The target is a bacterial DUF6876 domain-containing protein: MKGHKMHLEIQDLSQFTGTQYWYKNSLFPGYTYTDGVKYVATQANAYWLMDAILSHQLIPKVKRELFQQWTLTLTENSAAVLVCDDGNDNVVMQIHIAFTDFPLSEIKMYLTNKVLLLPSEY

The starting design is a 65-residue minibinder: NKEAIKEIKKYQYKVLSGKLPSKDDEEKLKKYAKQIGMSDKQLEFYKKNIAHVAQELEKEGLLIQ

Here is the predicted structure of the unmutated complex.
Amino acid sequence: MKGHKMHLEIQDLSQFTGTQYWYKNSLFPGYTYTDGVKYVATQANAYWLMDAILSHQLIPKVKRELFQQWTLTLTENSAAVLVCDDGNDNVVMQIHIAFTDFPLSEIKMYLTNKVLLLPSEY
Amino acid sequence: NKEAIKEIKKYQYKVLSGKLPSKDDEEKLKKYAKQIGMSDKQLEFYKKNIAHVAQELEKEGLLIQ
């Protein structure tokens, strides 16, 4: 699976309306992620995105937000911006990503109750 | 992979305390990151993430002691 870049289409995400399993993150074991997030991570080779989100929970102003919306948006030259907001358009953190081969121009994930999930699973 | 995760977290702790990783720290990080399946690109991104976290903590006076 590594090195294989599958088509990840936006409509593939809508199938995830809840989760059967909660998976632990190896480096940040206080957090889990859903079937939908696992699907994105495996299909888009995007475990790095989960690691980015979870590593920034070490920052108190991020960690204390009870509901976090994380948006990855592709920009010019294979770069991207990863933004955390509180769900009310208040930006908490912004991260520049110099290079990514992520296959969608945008993806959103929610972090709440220490669970990383897709909006469709919320 | 328990030992690999422990060693990666030592690197993390050092950076989050505001210290510069040594050459030995970097070599160990590369070894153990590879052991848990991180590619070179994933490792480069992880290092940049942790450095950014340290920078944000420093701005708030919250570096780990």

The site centres on a helical stretch of the target from Tyr47 to Lys61, with a loop bearing Ser26, Leu27 and Phe28 and a further patch from Met93 to Asp101. The binder's third helix lies along the helical stretch through Phe45, Asn49, His52, Val53 and Glu56, while Ile5 and Ile8 of its first helix meet the loop. Every structure and every change in binding here comes from prediction, with nothing measured.

What does p.Gln42Arg + p.Glu56Phe do in the binder's third helix? Predicted binding is much stronger, and both edits are carried forward. Gln42 had no lasting partner, whereas Arg42 lies against target Tyr47 and forms a salt bridge with Asp51. Phe56 keeps the glutamate's contacts with target Ile59 and Met93 and adds Lys61, while binder Lys41 pairs with target Asp101. Matching charges is a plausible reason, though this mutant cannot separate the edits.

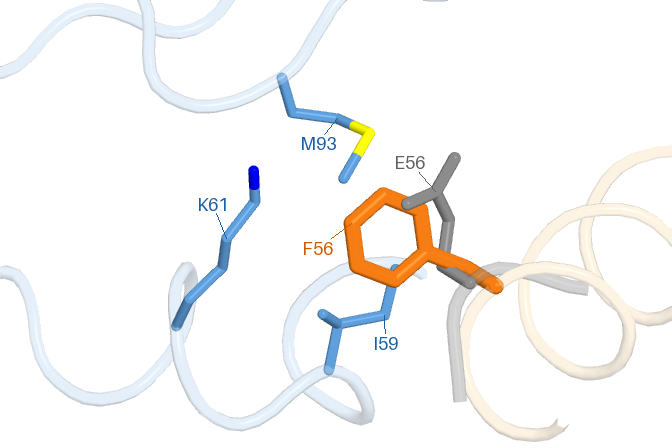
The p.Glu56Phe edit, old side chain in gray and new in orange, with target Ile59, Lys61 and Met93 in blue. Only one of the repeated predictions is pictured each time, with dashes for its possible hydrogen bonds; some don't hold up in repeat predictions, and the text doesn't count them.

How does p.Asn49Lys + p.Leu62Val fare? It ranks far worse than the best design so far and is dropped. Asn49 sat against target Ala52 and His56, and Leu62, in a binder loop, against target Pro60. The mutant cannot be placed reliably, so crowding by the long lysine or a gap left by valine remains conjecture.

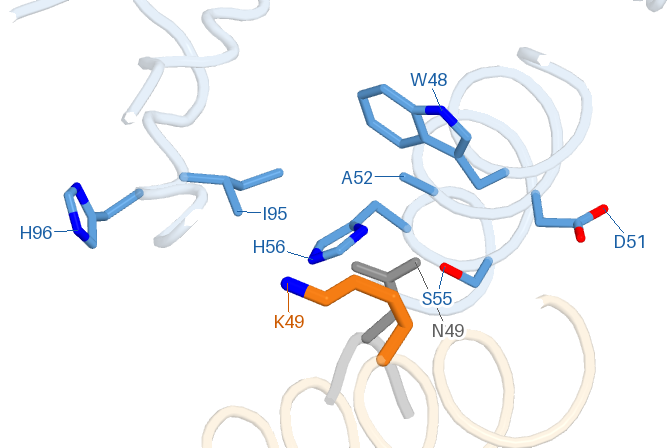
The p.Asn49Lys edit near target Asp51, Ala52, Ser55 and His56.

What follows from p.Gln12Ala + p.Tyr46His, in the first and third helices? The pair is predicted to impair binding greatly. Both old residues grazed target Phe28; now Ala12 has no stable contact and His46 only brushes target Leu27. Binder Asn49, His52 and Val53 gain contacts, but Ile8 leaves target Leu27, Lys41 loses its salt bridge and Arg42 leaves target Tyr47. Those losses may outweigh the gains.

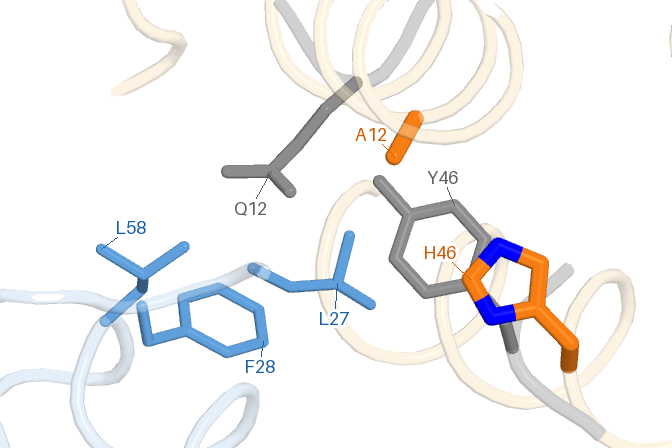
The p.Gln12Ala + p.Tyr46His edits with target Leu27, Phe28 and Leu58.

And p.Ile8Leu + p.Gln12Glu, both in the first helix? Predicted binding is weaker. Leu8 only skims target Leu27, where isoleucine fitted closely, and the bridge from binder Lys41 to target Asp101 disappears. Glu12 keeps the faint contacts with target Phe28 and Leu58 but brings a charge to these nonpolar groups. Either edit could be responsible.

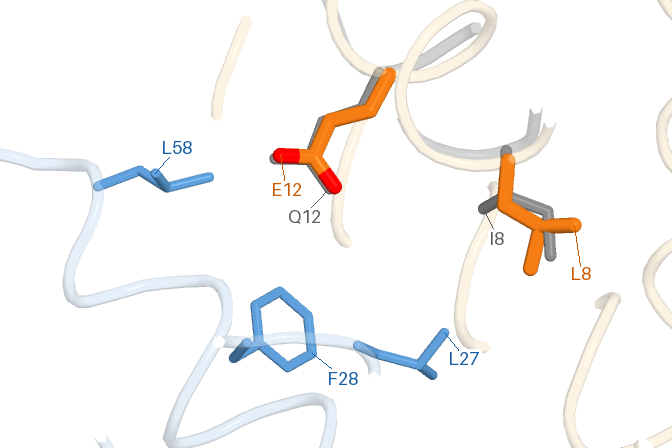
The p.Ile8Leu + p.Gln12Glu edits beside target Leu27, Phe28 and Leu58.

What happens with p.Asn49His, midway along the third helix? The mutant ranks far worse. Histidine meets target Ala52 and His56 just as asparagine did, but binder Phe45 loses target Ile97. Perhaps the rigid ring shifts the helix, though the contacts hardly explain so large a drop.

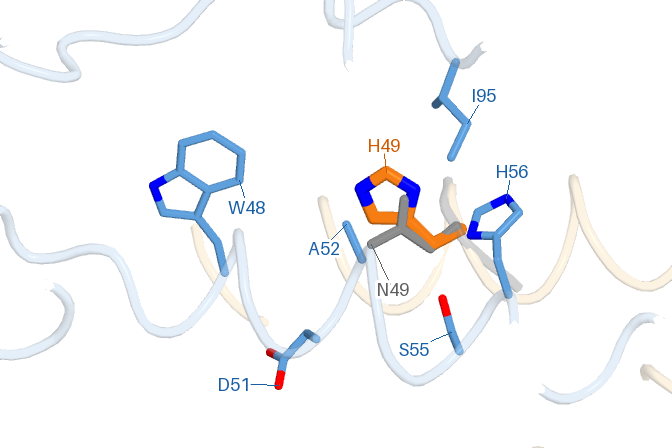
The p.Asn49His edit among target Trp48, Ala52, Ser55 and His56.

Where does p.Tyr13Arg + p.Asn49Leu rank? It ranks better and becomes the best design so far. Position 13, in the first helix, has no regular contact before or after. Leu49 keeps target Ala52 and exchanges His56 for Asp51, while binder Val53 gains target Ser55. A nonpolar side chain plausibly suits the alanine's methyl group, although Arg13 may share the credit.

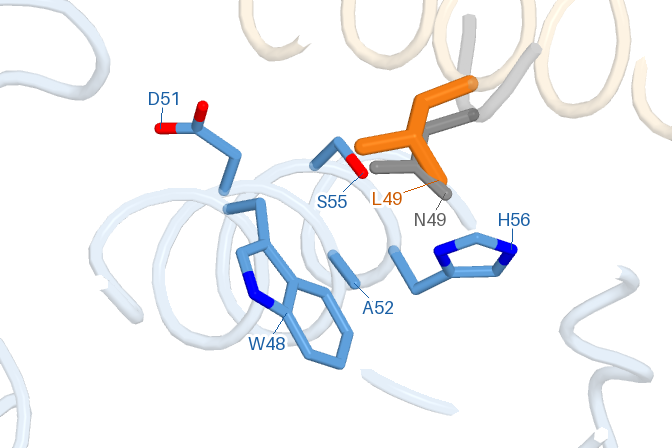
The p.Asn49Leu edit facing target Asp51, Ala52, Ser55 and His56.

What does leucine do further back along the third helix, in p.Arg42Leu? Predicted binding is far weaker, and no dependable bound arrangement emerges. Arg42 lay against target Tyr47 and paired with Asp51. Leucine offers nonpolar surface but no charge, so this lone edit suggests that arginine's charge and reach matter here.

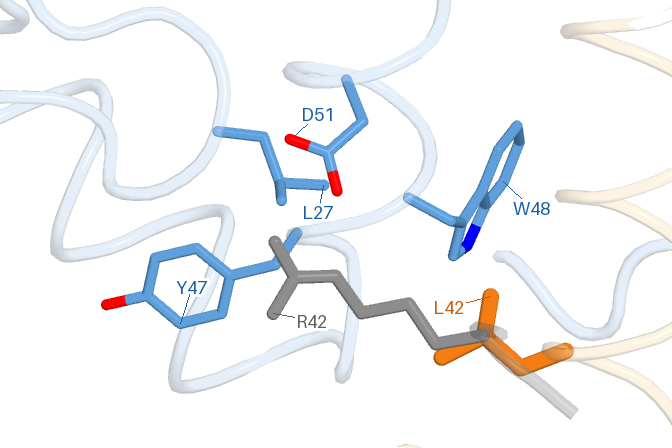
The p.Arg42Leu edit near target Tyr47, Trp48 and Asp51.

How does the third helix respond to p.Tyr46Pro + p.Leu57Ile? The design ranks far worse, with its position on the target uncertain. In the best design so far, Tyr46 rests on target Leu27 and Leu57 on target Ile59. Proline lacks the backbone hydrogen-bond donor that a helix uses, making it the likelier cause, but isoleucine is not cleared.

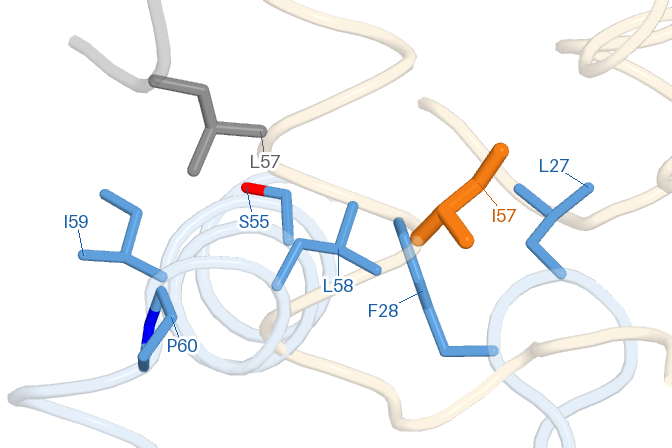
The p.Leu57Ile edit, overlaid on the earlier design's pose, with target Leu58, Ile59 and Pro60.

What about p.Arg42Met + p.Leu57Phe? These edits are predicted to impair binding severely, and leave no trustworthy model of the complex. Methionine is long and flexible like arginine, yet cannot form a salt bridge with target Asp51. Phenylalanine may also be too bulky where leucine met target Ile59.

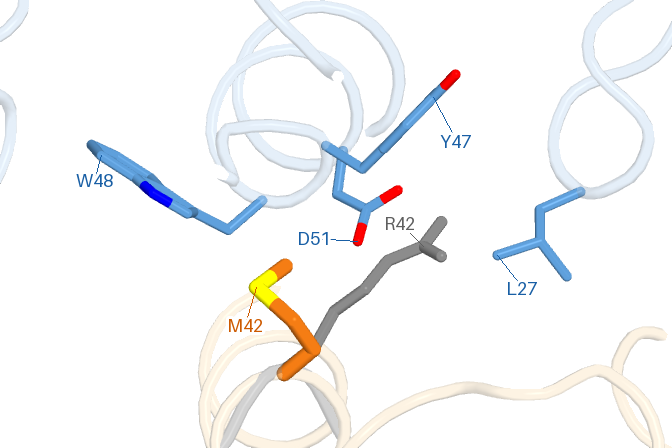
The p.Arg42Met edit, superimposed on the earlier design's pose, with target Tyr47, Trp48 and Asp51.

What comes of p.Phe56Glu, which restores the starting residue? Predicted binding is stronger, and this is now the best design so far. Glu56 retains target Ile59 and Met93 but gives up Lys61, while binder His52 settles against target His56. Glutamate's methylene groups apparently supply enough packing. This also points to Arg42 as the source of the first mutant's gain, though the binder has since changed elsewhere.

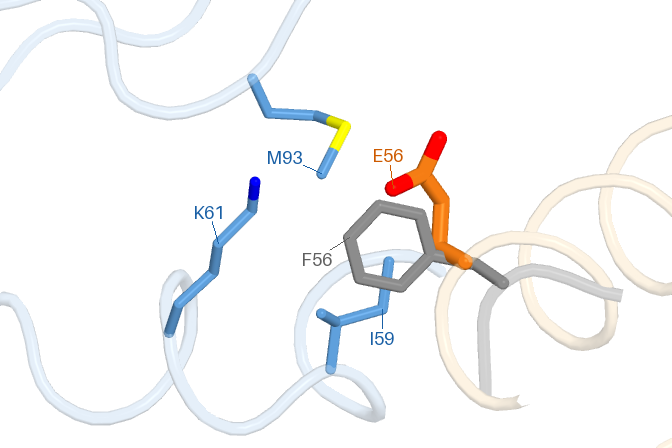
The p.Phe56Glu edit with target Ile59, Lys61 and Met93.

How does p.Ile36Phe + p.Leu57Ala compare? It ranks far worse. In the second helix, Phe36 presses against target Ser26 and Leu27, where isoleucine only grazed Leu27. Ala57, however, scarcely reaches target Leu58 and Ile59. Binder Lys9, Leu16 and Leu49 gain contacts, while Phe45 loses target Ile97 and Glu56 loses target Met93. The added contacts seem not to compensate for what the third helix gives up.

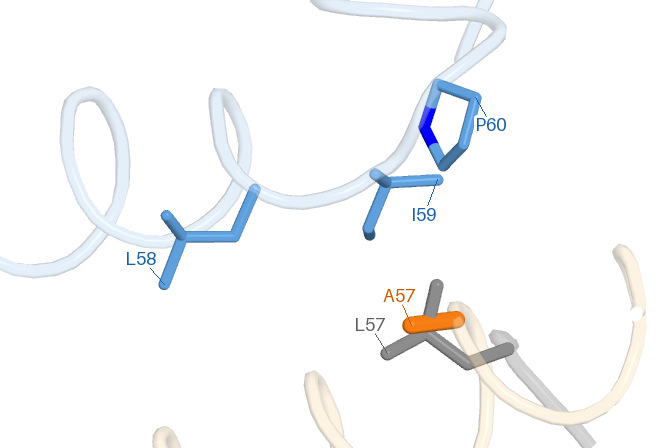
The p.Leu57Ala edit beside target Leu58, Ile59 and Pro60.

What is the effect of p.Ile8Leu + p.His52Thr? Predicted binding is much weaker. His52, in the third helix, both lay against target His56 and hydrogen-bonded to it, and the shorter threonine hardly reaches it. Leu8 again loosens the contact with target Leu27, so both edits may contribute.

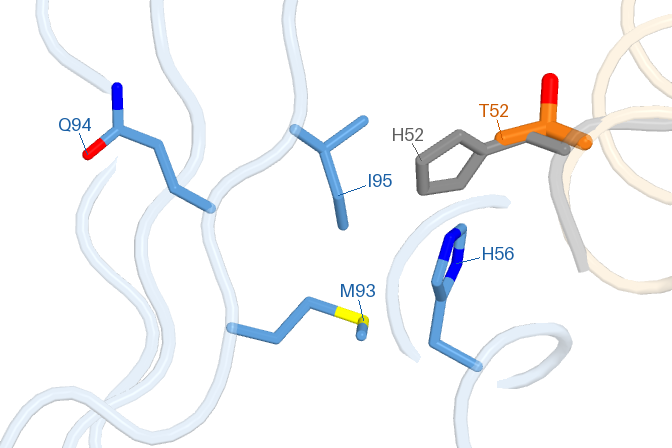
The p.His52Thr edit near target His56, Met93 and Ile95.

Where does p.Arg42Glu + p.Phe45Glu leave the design? It ranks far worse, and its placement is unresolved. Glu42 would put a negative charge near target Asp51, arginine's former partner. Glu45 would put another where the phenyl ring nestled among target Trp48, Ala52 and Ile97. Repulsion and lost hydrophobic packing are both reasonable inferences.

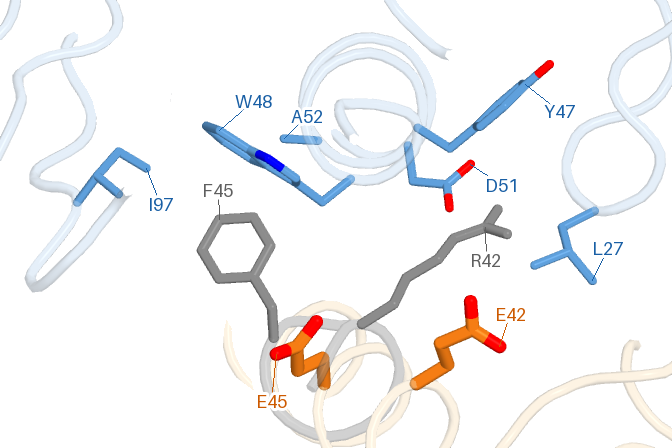
The p.Arg42Glu + p.Phe45Glu edits with target Tyr47, Trp48, Asp51, Ala52 and Ile97.

What of p.Arg13Lys + p.Asp25Pro, in the first and second helices? The prediction is far weaker binding. Neither position holds a contact before or after, yet binder Ile5 and Ile8 leave target Ser26 and Leu27. Binder Arg42 trades target Tyr47 for Trp48 and a bridge to Asp101, and binder Lys41 gains target Phe99. Proline may alter how the helices sit together, but the cause is not established.

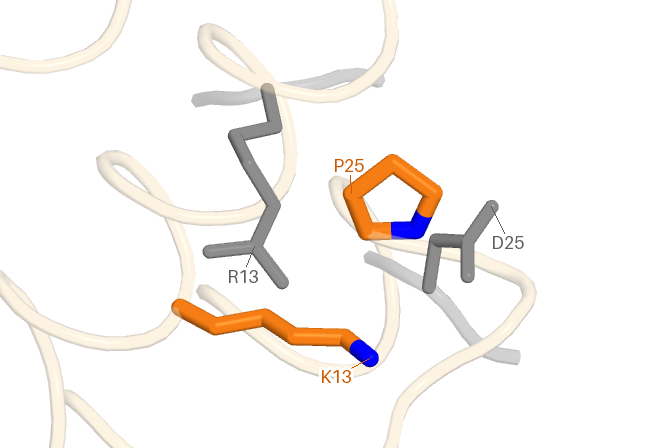
The p.Arg13Lys + p.Asp25Pro edits, with the old binder overlaid on the new pose and no target residue close enough to draw.

Does p.Leu49Tyr help or hinder? It is predicted to impair binding. Tyrosine keeps target Asp51 and Ala52, adds His56 and hydrogen-bonds to the backbone of Trp48. Meanwhile binder His52 loses its packing against target His56, so the larger ring may gain its contacts at a neighbour's expense.

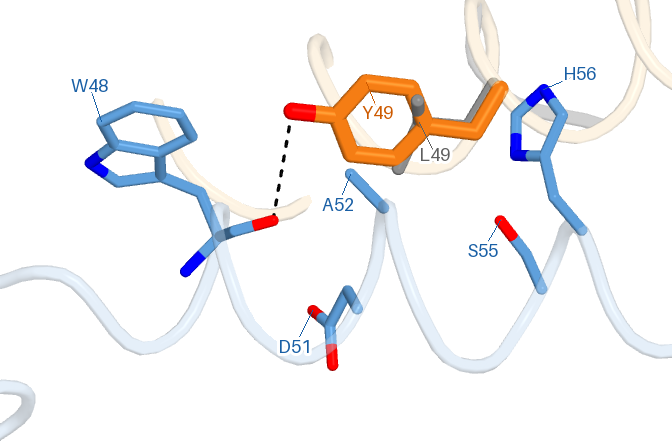
The p.Leu49Tyr edit among target Trp48, Asp51, Ala52 and His56.

How does p.Leu57Gln do, toward the end of the third helix? This mutant ranks far worse. Leucine's contact with target Ile59 gives way to a hydrogen bond with the backbone of target Leu58, and binder Glu60 meets target Lys61. A polar group must shed water to make such a bond, which may make it a poor exchange for nonpolar packing.

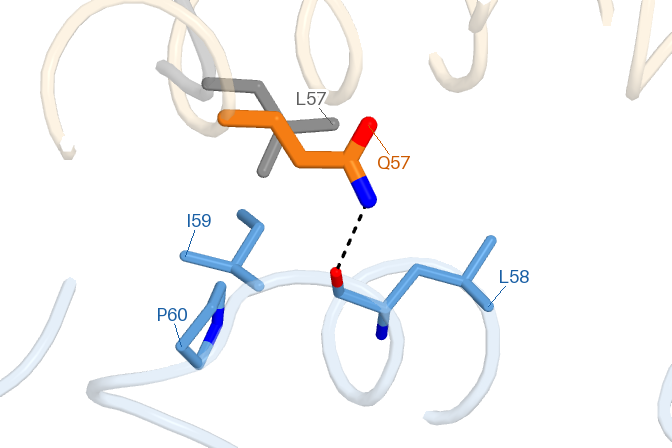
The p.Leu57Gln edit next to target Leu58, Ile59 and Pro60.

What results from p.Leu49Asn + p.His52Thr? Predicted binding is weaker. Asn49 keeps target Ala52 and swaps Asp51 for His56, while Thr52 loses the hydrogen bond to target His56 and only brushes it. This fits a preference for leucine and histidine at these positions without isolating either.

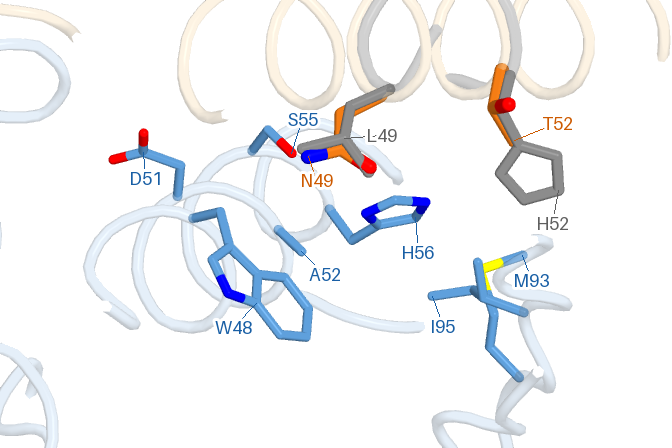
The p.Leu49Asn + p.His52Thr edits with target Asp51, Ala52 and His56.

And if the edit is p.Leu49Pro? The design ranks far worse and has no reliable docked position. Proline removes the side chain that covered target Asp51 and Ala52, and probably bends the helix that carries most of the interface.

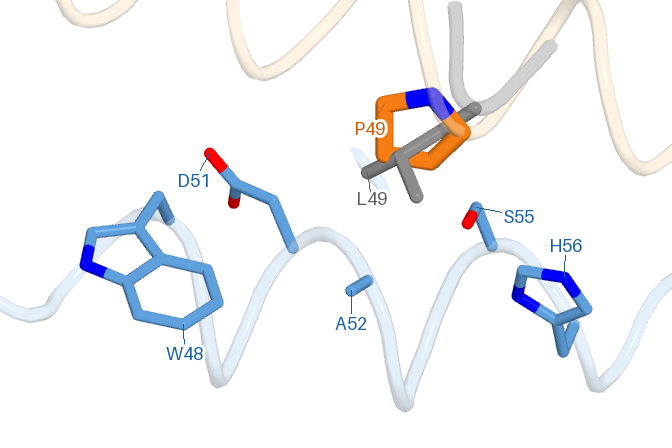
The p.Leu49Pro edit near target Trp48, Asp51 and Ala52.

What does p.Gln12Lys do in the first helix? It is predicted to impair binding greatly. Glutamine grazed target Phe28 and Leu58; lysine does the same and also brushes Leu27, while binder Tyr46 gains target Phe28. A charge beside this nonpolar patch may be costly, but the contacts themselves do not explain the drop.

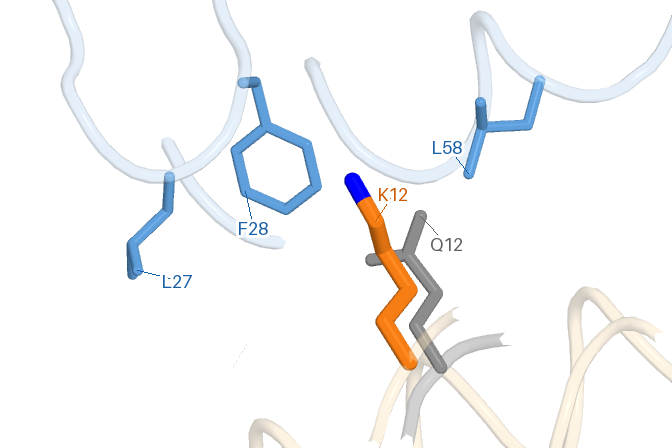
The p.Gln12Lys edit beside target Leu27, Phe28 and Leu58.

The best design overall carries p.Tyr13Arg + p.Gln42Arg + p.Asn49Leu. It ranks far better than the start, and its interface is predicted with confidence.

Its sequence is: NKEAIKEIKKYQRKVLSGKLPSKDDEEKLKKYAKQIGMSDKRLEFYKKLIAHVAQELEKEGLLIQ

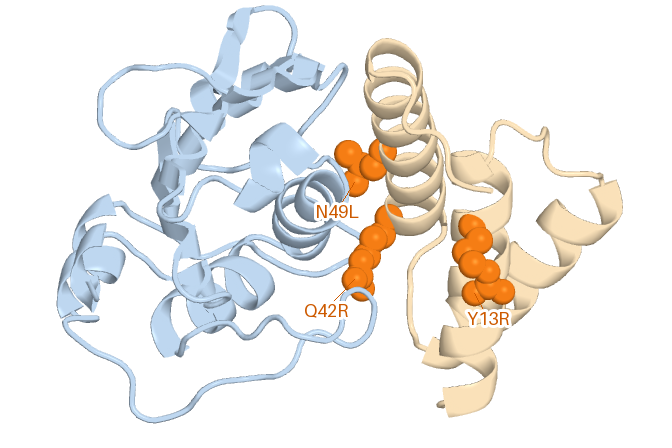
The whole final complex, with the target pale blue, the binder pale orange and side chains that differ from the start as orange spheres.

So what does this target want from a binder? The predictions favor an unbroken third helix with arginine at 42, reaching target Tyr47 and Asp51, beside a lysine at 41 that pairs with target Asp101. Further along, they favor leucine at 49 over target Ala52 and leucine at 57 against target Ile59, with glutamate preferred to phenylalanine at 56.

They also support phenylalanine at 45 among target Trp48, Ala52 and Ile97, histidine at 52 bonded to target His56, and isoleucine at 8 against target Leu27, though that evidence comes from paired edits. Nonpolar binder residues Ile5, Met38, Val53 and Leu62 complete the modelled interface, their individual worth untested.

The predictions disfavor nonpolar or acidic replacements at 42, rings at 49, glutamine at 57, a charge at 12 and proline within the helices. Extra contacts alone are a poor guide, since several mutants gain packing or a hydrogen bond and still rank worse.